Designing a minibinder for an Alkalihalobacillus DUF4489 protein

The starting design is a 63-residue minibinder that rests two helices against its target, a DUF4489 domain-containing protein from Alkalihalobacillus. All structures and effects here are computed, and none has been confirmed by experiment.

Target sequence: MHDKRQSATNRRQPLQPLNHDLNPFTPFVKCGKVFTPVLPLSLTRKEPPLPLTKVEVFVKERVQTNILINFSGFITSVLRGEASFNNLVFQLIRSCSHKRSILRREYPFQRQLLNDTTIKEPLVYNFCDENPPIQTTCTYTLQLVKADLSPDSYYDITQKSMTALVFAAGRKEDPYE

Starting binder: MDEIEEEVIETFEMIFNLKNEKIRKERLIIFIEFFSESPRAAEVIERYFARNPEKYYKILKIE

Predicted complex (target, then binder):
Amino acid sequence: MHDKRQSATNRRQPLQPLNHDLNPFTPFVKCGKVFTPVLPLSLTRKEPPLPLTKVEVFVKERVQTNILINFSGFITSVLRGEASFNNLVFQLIRSCSHKRSILRREYPFQRQLLNDTTIKEPLVYNFCDENPPIQTTCTYTLQLVKADLSPDSYYDITQKSMTALVFAAGRKEDPYE
Amino acid sequence: MDEIEEEVIETFEMIFNLKNEKIRKERLIIFIEFFSESPRAAEVIERYFARNPEKYYKILKIE
């Protein structure tokens, strides 16, 4: 146990910082929101995609950033029949303020077995978004866009989590562009 | 017309094109929750149902 020293620690100590101007940005983490939609056994890309998680980021500083998006969860596939399968496609999208969402990355998931089986496995997706728009709210969403399962088979996605880690990127002129 | 308004409208049009009533209601609830944190998207949703009151009264009563 150390002493509690809340009072002025030294009113005359000159500050010897290691160039505070070199670190104008403090990295931060945002924790996302989780949705629990009823998961379809069949979903085509012509139907509304199904949001699973989202996270919002706002960078107020005038600094280029890199944003590391992490998603984790578990998927249980219950496969029935001789040629059973669970084929899914997930998308990570980014939507900033007044602009349409744009695709950042697509993640296929494919499982096929010859025997009745149940498999539970982690789902882990990450993406580093380089130099996204700043001084506006950007939302990253992981969504299901396609589902194709064999008859009598089904799946569940549990323990979902999404985070965004926001870091300053170095600022430099690139003579080549 | 801004791009987020177009995207919200397109989403709800796709939902109302779903044939299964139970699935349509489940999707509607999820997307209302999804868009609710954006004030602009919430305004678009309110305007959409003001212009399409029959959709509001038939499927979801929020009074």
């Amino acid at each position: 146990m150390h002493d509690k020293r809340q009072s002025a620690t030294n009113r005359r100590q000159p500050l010897q910082p290691l160039n505070h101007d070199l670190n104008p940005f403090t990295p931060f983490v945002k924790c996302g929101k989780v949705f629990t939609p009823v998961l379809p056994l069949s979903l085509t890309r012509k139907e509304p995609p199904l949001p699973l998680t989202k996270v919002e980021v706002f960078v107020k500083e005038r600094v280029q950033t890199n944003i590391l998006i992490n998603f984790s969860g578990f998927i249980t596939s219950v496969l029935r029949g001789e040629a059973s399968f669970n084929n899914l496609v997930f998308q990570l999208i980014r939507s900033c303020s007044h602009k349409r969402s744009i695709l950042r990355r697509e993640y296929p998931f494919q499982r096929q077995l010859l025997n009745d089986t149940t498999i539970k496995e982690p789902l882990v997706y990450n993406f580093c978004d380089e130099n996204p728009p700043i001084q506006t709210t950007c939302t990253y969403t992981l969504q299901l866009v396609k589902a194709d399962l064999s008859p009598d088979s089904y799946y569940d996605i549990t323990q979902k989590s999404m985070t965004a880690l926001v870091f300053a990127a170095g600022r430099k002129e690139d003579p080549y562009e | 017309m801004d791009e987020i308004e177009e995207e919200v409208i397109e989403t709800f049009e796709m939902i109302f094109n779903l044939k299964n009533e139970k699935i349509r209601k489940e999707r509607l609830i999820i997307f209302i929750e999804f868009f609710s944190e954006s004030p602009r998207a919430a305004e678009v949703i309110e305007r959409y149902f003001a212009r399409n009151p029959e959709k509001y009264y038939k499927i979801l009563k929020i009074e």

The acidic beginning of the binder's helix 1 meets the target loop from His98 to Ser101, while its far end reaches target Pro48. Helix 2 lays Ile30, Phe31 and Phe34 around target Pro51 and points Glu33 and Glu37 at nearby target lysines. Each mutant is made from, and compared with, the working design, meaning the best so far. Mutations are always in the binder.

1. Q: Is predicted binding gained or reduced with Glu26→Asn/Glu37→Lys? A: Greatly reduced. In helix 2, Glu26 rests on target Val38, and Glu37 forms salt bridges with target Lys33 and Lys54, though it also lies near target Glu56. The mutant cannot be placed reliably. A lysine facing two lysines may be repelled, but Asn26 could contribute too.

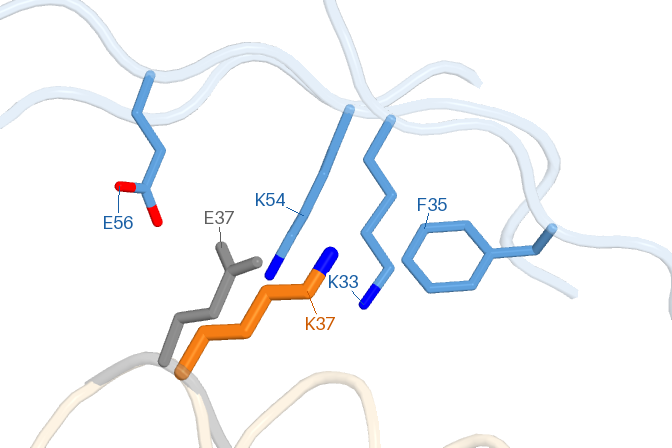
Glu37→Lys is overlaid on the earlier pose near target Lys33, Lys54 and Glu56, with the old side chain gray, the new one orange and target residues blue. Dashes in these pictures mark polar contacts in a single prediction; the text counts only contacts that most of the models share.

2. Q: Does Glu3→Gln/Glu7→Gln weaken or strengthen modelled binding? A: It weakens it. Glu3 hydrogen-bonds to the backbone of target Arg100, and Glu7 to target Ser101. The glutamines lose these bonds, and binder Glu10 loses its salt bridge to target Arg100. This basic loop probably prefers charged carboxylates to neutral amides. The starting design stays.

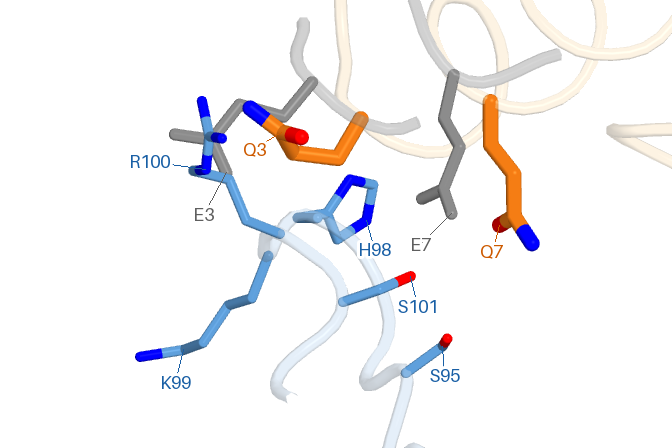
Glu3→Gln/Glu7→Gln is shown with target His98, Lys99, Arg100 and Ser101.

3. Q: Could you help me understand how Glu3→Leu/Ile4→Tyr affects predicted recognition of the target? A: Recognition suffers badly, and no dependable pose emerges. Leucine cannot make the side-chain hydrogen bonds open to Glu3 beside target Arg100. Tyrosine may also crowd the spot where Ile4 pairs its backbone with that of target His98.

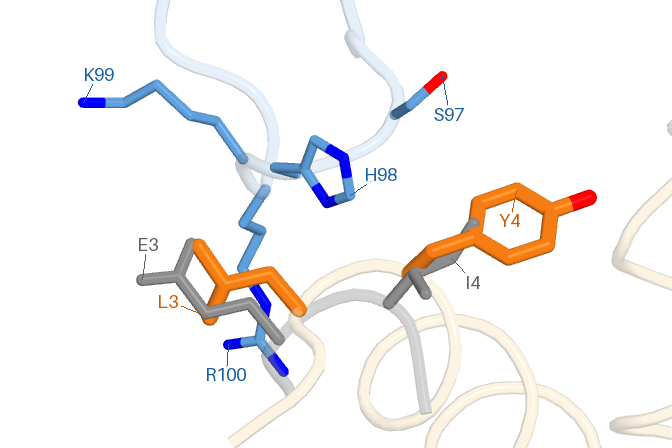
Glu3→Leu/Ile4→Tyr appears alongside target Ser97 through Arg100.

4. Q: Does Met14→Trp/Arg27→Ile raise, lower or preserve predicted binding? A: It lowers it sharply. Met14 in helix 1 lies against target Glu47 and Pro48, and Arg27 in helix 2 against target Leu50. Both flexible side chains give way to stiffer shapes that may fit poorly, though the mutant's pose is too uncertain to tell.

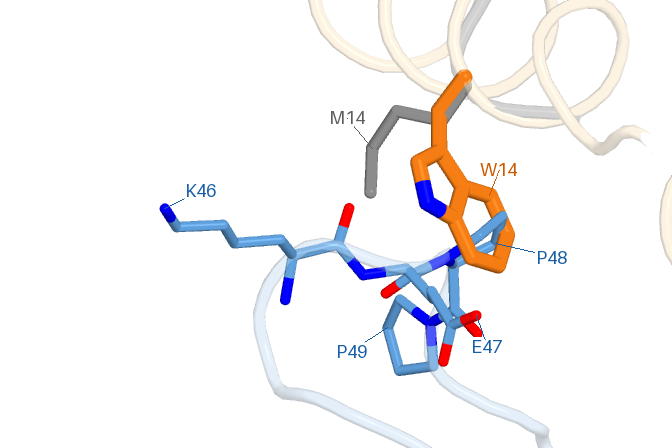
Met14→Trp is superimposed on the earlier pose beside target Lys46 through Pro49.

5. Q: Is modelled binding gained or reduced with Ile15→Ala/Ile30→Tyr? A: Gained, by a wide margin. Ala15 gives up most of the isoleucine's contact with target Pro48. Tyr30 keeps target Pro37 and Pro51, adds Phe35 and Leu50, and hydrogen-bonds to the Pro51 backbone. Aromatic rings stack well on prolines, which may help. The pose also shifts, pairing the backbone of binder Glu3 with target Cys96 while binder Ile4 leaves target His98. The mutations share the credit, and both enter the working design.

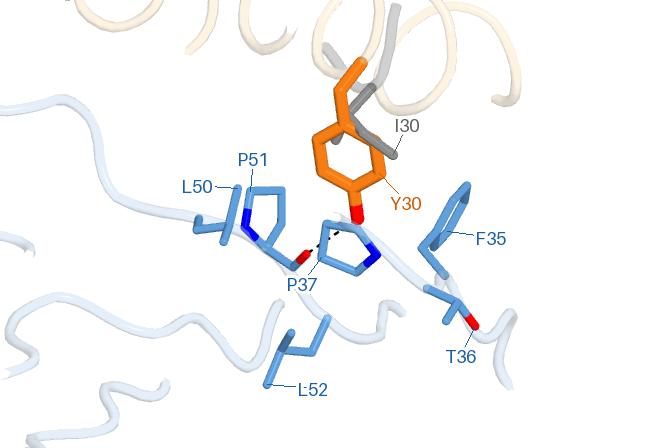
Ile30→Tyr is shown among target Phe35, Pro37, Leu50 and Pro51.

6. Q: Is Glu7→Leu/Tyr30→Ile expected to weaken or strengthen binding? A: To weaken it considerably. Ile30 retains only target Pro37 and Pro51, losing the wider contact and the hydrogen bond. Leu7 cannot replace the bond that Glu7 now makes to target Ser95. The result fits a useful role for Tyr30, although either loss could matter.

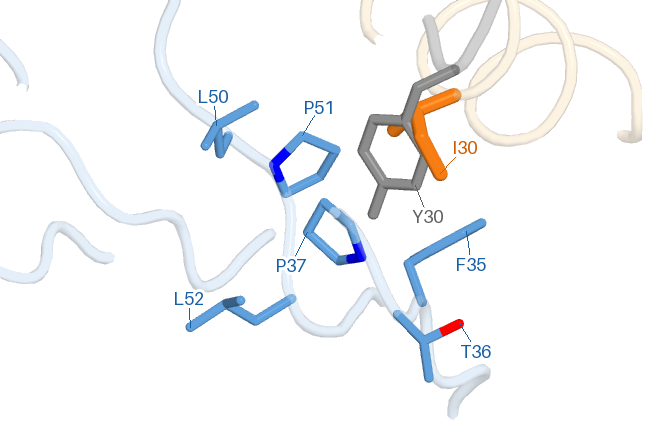
Tyr30→Ile is drawn with target Phe35, Pro37, Leu50 and Pro51.

7. Q: What does Glu33→Asp/Glu37→Ile do to predicted recognition? A: Recognition falls steeply. Glu33 only grazes target Phe35, and the shorter aspartate makes no lasting contact. Ile37 still lies against target Lys33 and Phe35 but cannot keep the salt bridge to that lysine. As in mutant 1, the charge at position 37 seems to count.

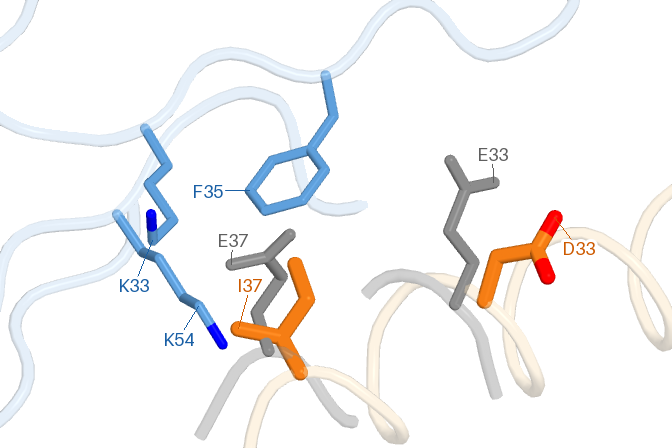
Glu33→Asp/Glu37→Ile is shown near target Lys33, Phe35 and Lys54.

8. Q: Indicate whether Ser38→His/Arg40→Leu raises, lowers or preserves computed binding. A: It lowers it greatly. Ser38, in the loop after helix 2, hydrogen-bonds to target Glu56, which histidine merely brushes. In helix 3, Arg40 has no stable target contact and leucine just reaches target Ser97. Binder residues 3 and 4 also lose their backbone pairing with target Cys96, suggesting that the disturbance spreads.

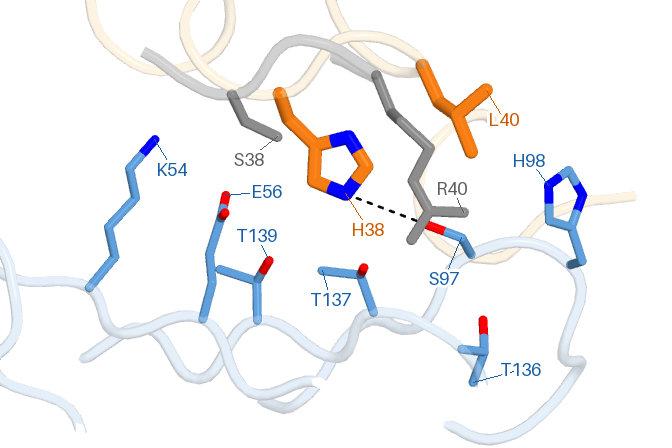
Ser38→His/Arg40→Leu appears with target Glu56, Ser97, Thr137 and Thr139.

9. Q: Is predicted binding gained or reduced with Glu7→Asp/Arg40→Phe? A: Much reduced. Asp7 trades the bond to target Ser95 for a salt bridge with target Arg100 and hydrogen bonds to Ser101, while Phe40 meets target His98. Binder Glu6 and Glu10 also gain salt bridges to target Arg100. These gains do not explain the result, but binder Glu3 loses its backbone pairing with target Cys96, which may be worth more.

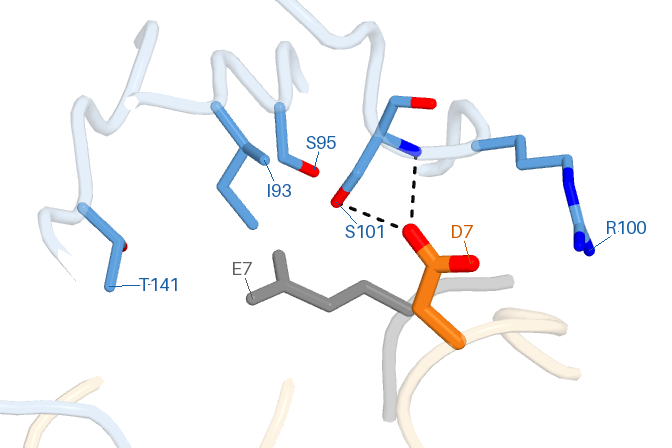
Glu7→Asp is shown beside target Ser95, Arg100 and Ser101.

10. Q: Does Asp2→Glu/Ser38→Asp weaken or strengthen predicted binding? A: It weakens it. Asp2, just before helix 1, sits against target Ser97, and the longer glutamate loses touch. Asp38 drops the serine's bond to target Glu56, plausibly because the two acids repel. The pose shifts, with binder Ile4 returning to target His98 and binder Glu3 losing its bonds to target Cys96.

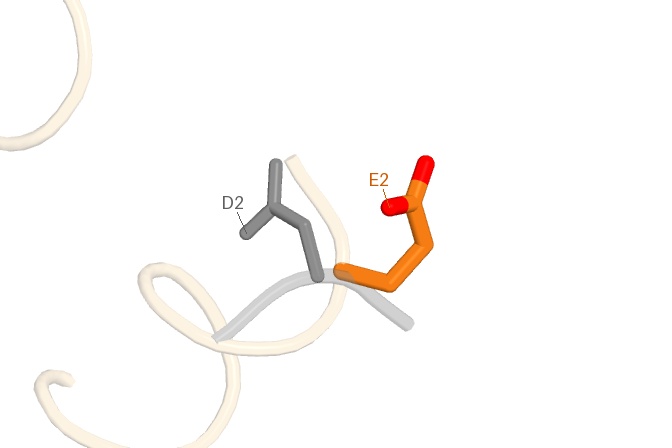
Asp2→Glu is shown with the old binder overlaid on the new pose and no target residue close enough to draw.

11. Q: Could you explain the effect of Leu18→Ile/Tyr30→Phe on modelled recognition? A: Recognition suffers. Leu18, in the loop after helix 1, covers target Glu47 and Pro48, whereas isoleucine hardly reaches Pro48. Phe30 touches the same residues as tyrosine but lacks the hydroxyl to bond with the backbone of target Pro51. A ring alone may be insufficient, though the loss at position 18 clouds the comparison.

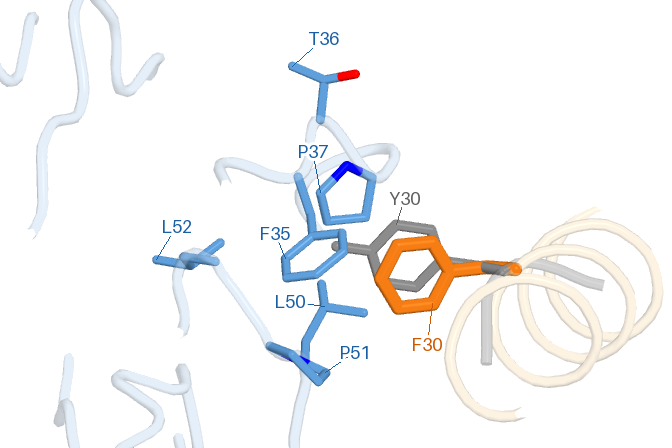
Tyr30→Phe is drawn among target Phe35, Pro37, Leu50 and Pro51.

12. Q: Does Glu3→Tyr/Glu7→Asn raise, lower or preserve expected binding? A: It lowers it. Glu3 hydrogen-bonds to the backbone at target Cys96, Arg100 and Ser101. Tyr3 leans on target His98, Lys99 and Arg100 with none of those bonds, and Asn7 loses target Ser95. Removing both acids again seems a poor match for this region.

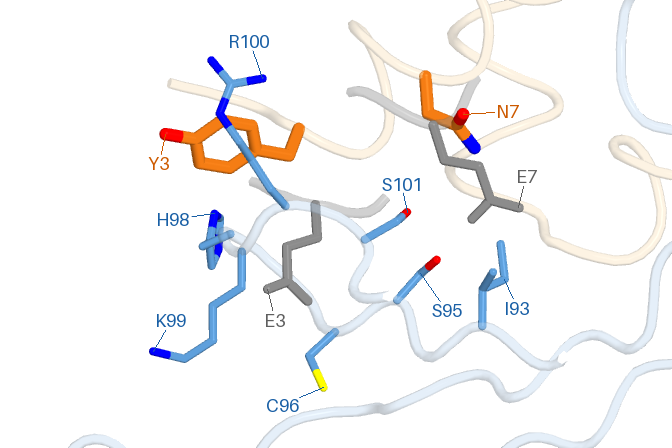
Glu3→Tyr/Glu7→Asn appears with target Ser95, Cys96 and His98 through Ser101.

13. Q: Is computed binding gained or reduced with Met14→Asn/Tyr30→Trp? A: Heavily reduced, with no trustworthy pose. Met14 spans target Lys46, Glu47 and Pro48, and asparagine is shorter and more polar. Tryptophan lacks the hydroxyl of Tyr30 and may be too broad for its place between target Pro37 and Pro51.

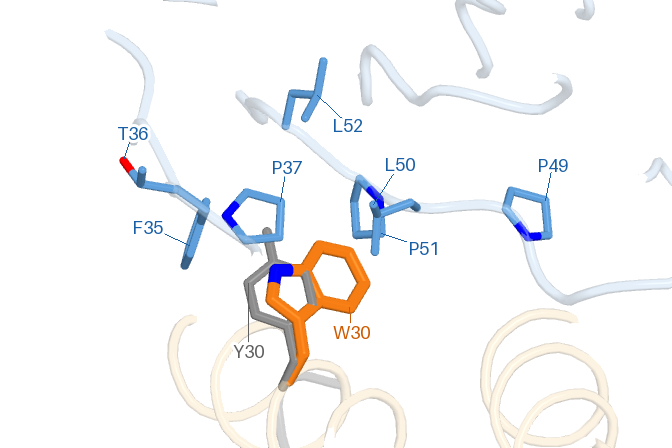
Tyr30→Trp is overlaid on the earlier pose near target Phe35, Pro37, Leu50 and Pro51.

14. Q: Does Glu26→Gln/Phe34→Glu weaken or strengthen modelled binding? A: It weakens it severely, leaving the binder's placement uncertain. Glutamine largely keeps the shape of Glu26 beside target Val38. The likelier cause is replacing Phe34, which lies against target Phe35, Pro51 and Lys54, with a charge ill suited to that mostly nonpolar contact.

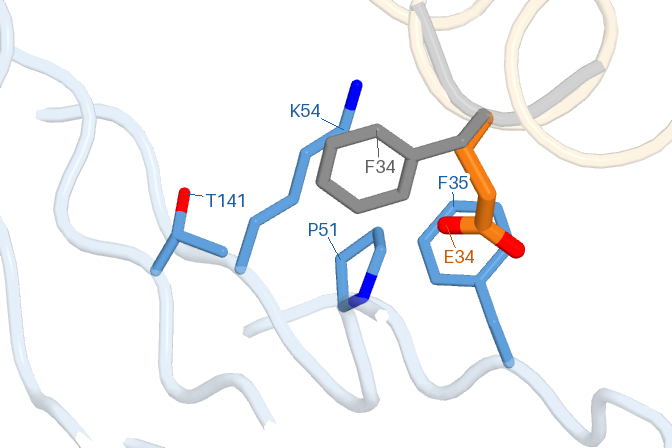
Phe34→Glu is superimposed on the earlier pose beside target Phe35, Pro51, Lys54 and Thr141.

15. Q: Could you help me understand how Glu3→Asp/Phe31→Tyr affects predicted recognition? A: Recognition improves. Asp3 keeps the charge on a shorter side chain. It loses the bond to target Arg100 but hydrogen-bonds with target Cys96, Lys99, Ser101 and Ile102, mostly through their backbone. Tyr31 preserves the ring's contact with target Pro48 and Pro51 and adds bonds to the backbone of Pro48 and Pro49. Both plausibly help by satisfying exposed backbone groups, and both join the working design.

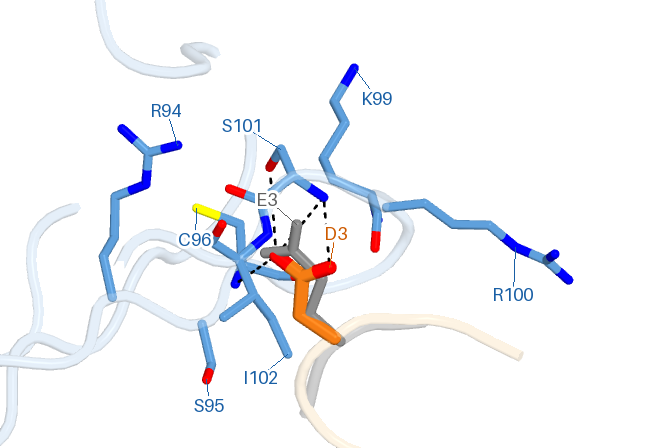
Glu3→Asp is shown with target Ser95, Cys96 and Lys99 through Ile102.

16. Q: Indicate whether Asp2→Pro/Glu26→Asp raises, lowers or preserves predicted binding. A: It lowers it substantially. Asp2 now touches target Ser97 and His98 and bonds to the His98 backbone. Proline loses all of this, and neighbouring Asp3 lets go of target Ser95 and Cys96. Asp26, perhaps too short, no longer holds target Val38.

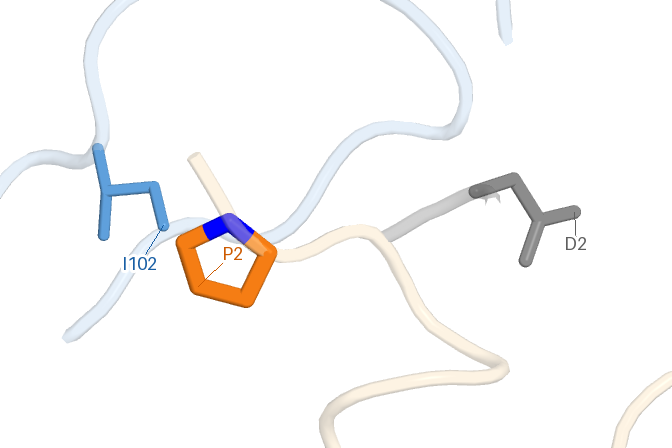
Asp2→Pro is shown near target Ile102, with the old binder overlaid on the new pose.

17. Q: Is expected binding gained or reduced with Thr11→Glu/Ser38→Tyr? A: Strongly reduced, and no reliable pose is found. Thr11 in helix 1 only skims target Pro48, as Ser38 now does target Glu56. Such light contacts explain little, although the larger replacements may lack room.

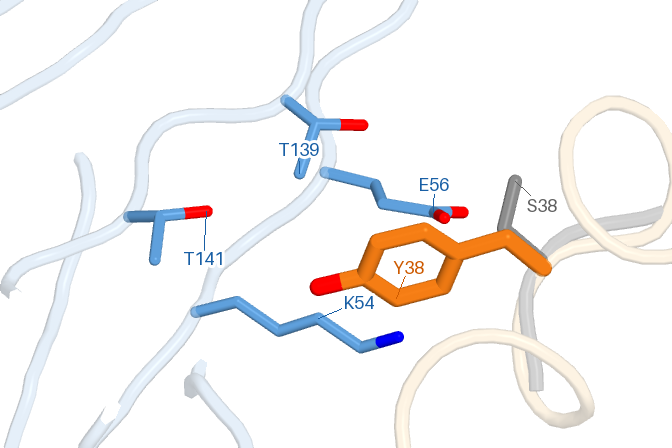
Ser38→Tyr is overlaid on the earlier pose near target Lys54, Glu56, Thr139 and Thr141.

18. Q: Does Met14→Ala/Ser38→Val weaken or strengthen computed binding? A: It weakens it. Ala14 keeps target Pro48 but gives up the methionine's reach to target Lys46 and Glu47. Val38 makes closer contact with target Glu56, yet offers that acid no side-chain hydrogen bond. Either change could be responsible, and neither is kept.

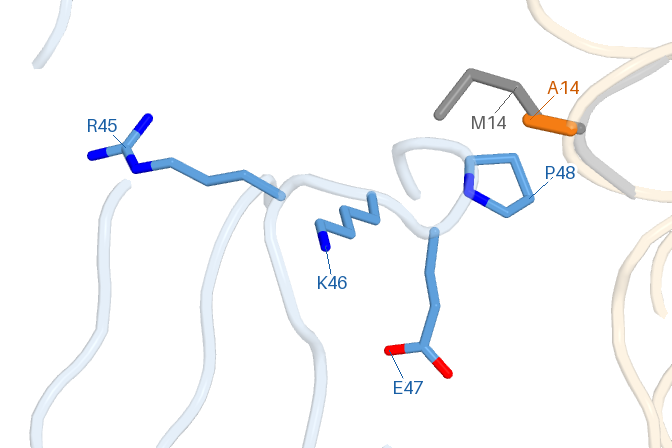
Met14→Ala is drawn beside target Arg45 through Pro48.

The best design overall is mutant 15, which carries Glu3→Asp/Ile15→Ala/Ile30→Tyr/Phe31→Tyr. It has a confidently modelled interface and is predicted to bind far better than the starting design.

Final binder: MDDIEEEVIETFEMAFNLKNEKIRKERLIYYIEFFSESPRAAEVIERYFARNPEKYYKILKIE

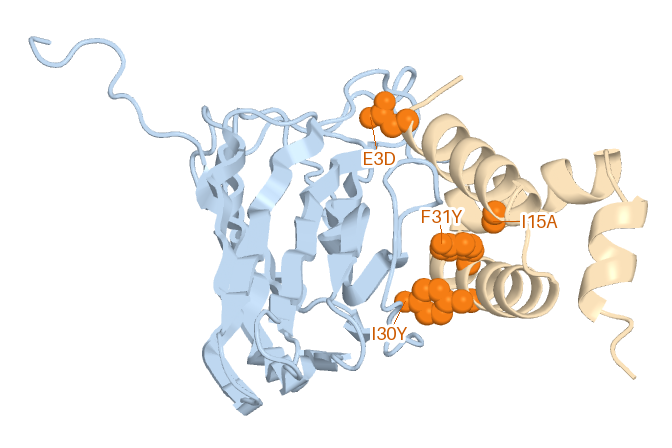
The whole final complex shows the target in pale blue, the binder in pale orange and the side chains that differ from the start as orange spheres.

What does this target want from a binder? Because mutations come in pairs, each preference is an inference. The predictions favor aromatic rings at binder positions 30, 31 and 34, covering target Phe35 and the proline-rich surface around Pro48 and Pro51. Tyrosine suits 30 and 31, where it also bonds to the target backbone, and phenylalanine suits 34. At the binder's N-terminus, they favor aspartates at 2 and 3 against target Ser95 through Ile102, with Glu7 reaching target Ser95. At the edges, they favor binder Met14 and Leu18 over target Pro48, Glu26 on target Val38, Glu37 paired with target Lys33, and a small serine at 38. Alanine is accommodated at binder position 15.

The predictions argue against removing the binder's negative charge at 3, 7 or 37, putting a charge at 34 or proline at 2, using tryptophan at 14 or 30, shortening Met14, or enlarging Ser38. They also argue against chasing salt bridges to target Arg100 at the expense of hydrogen bonds to the target backbone around Cys96.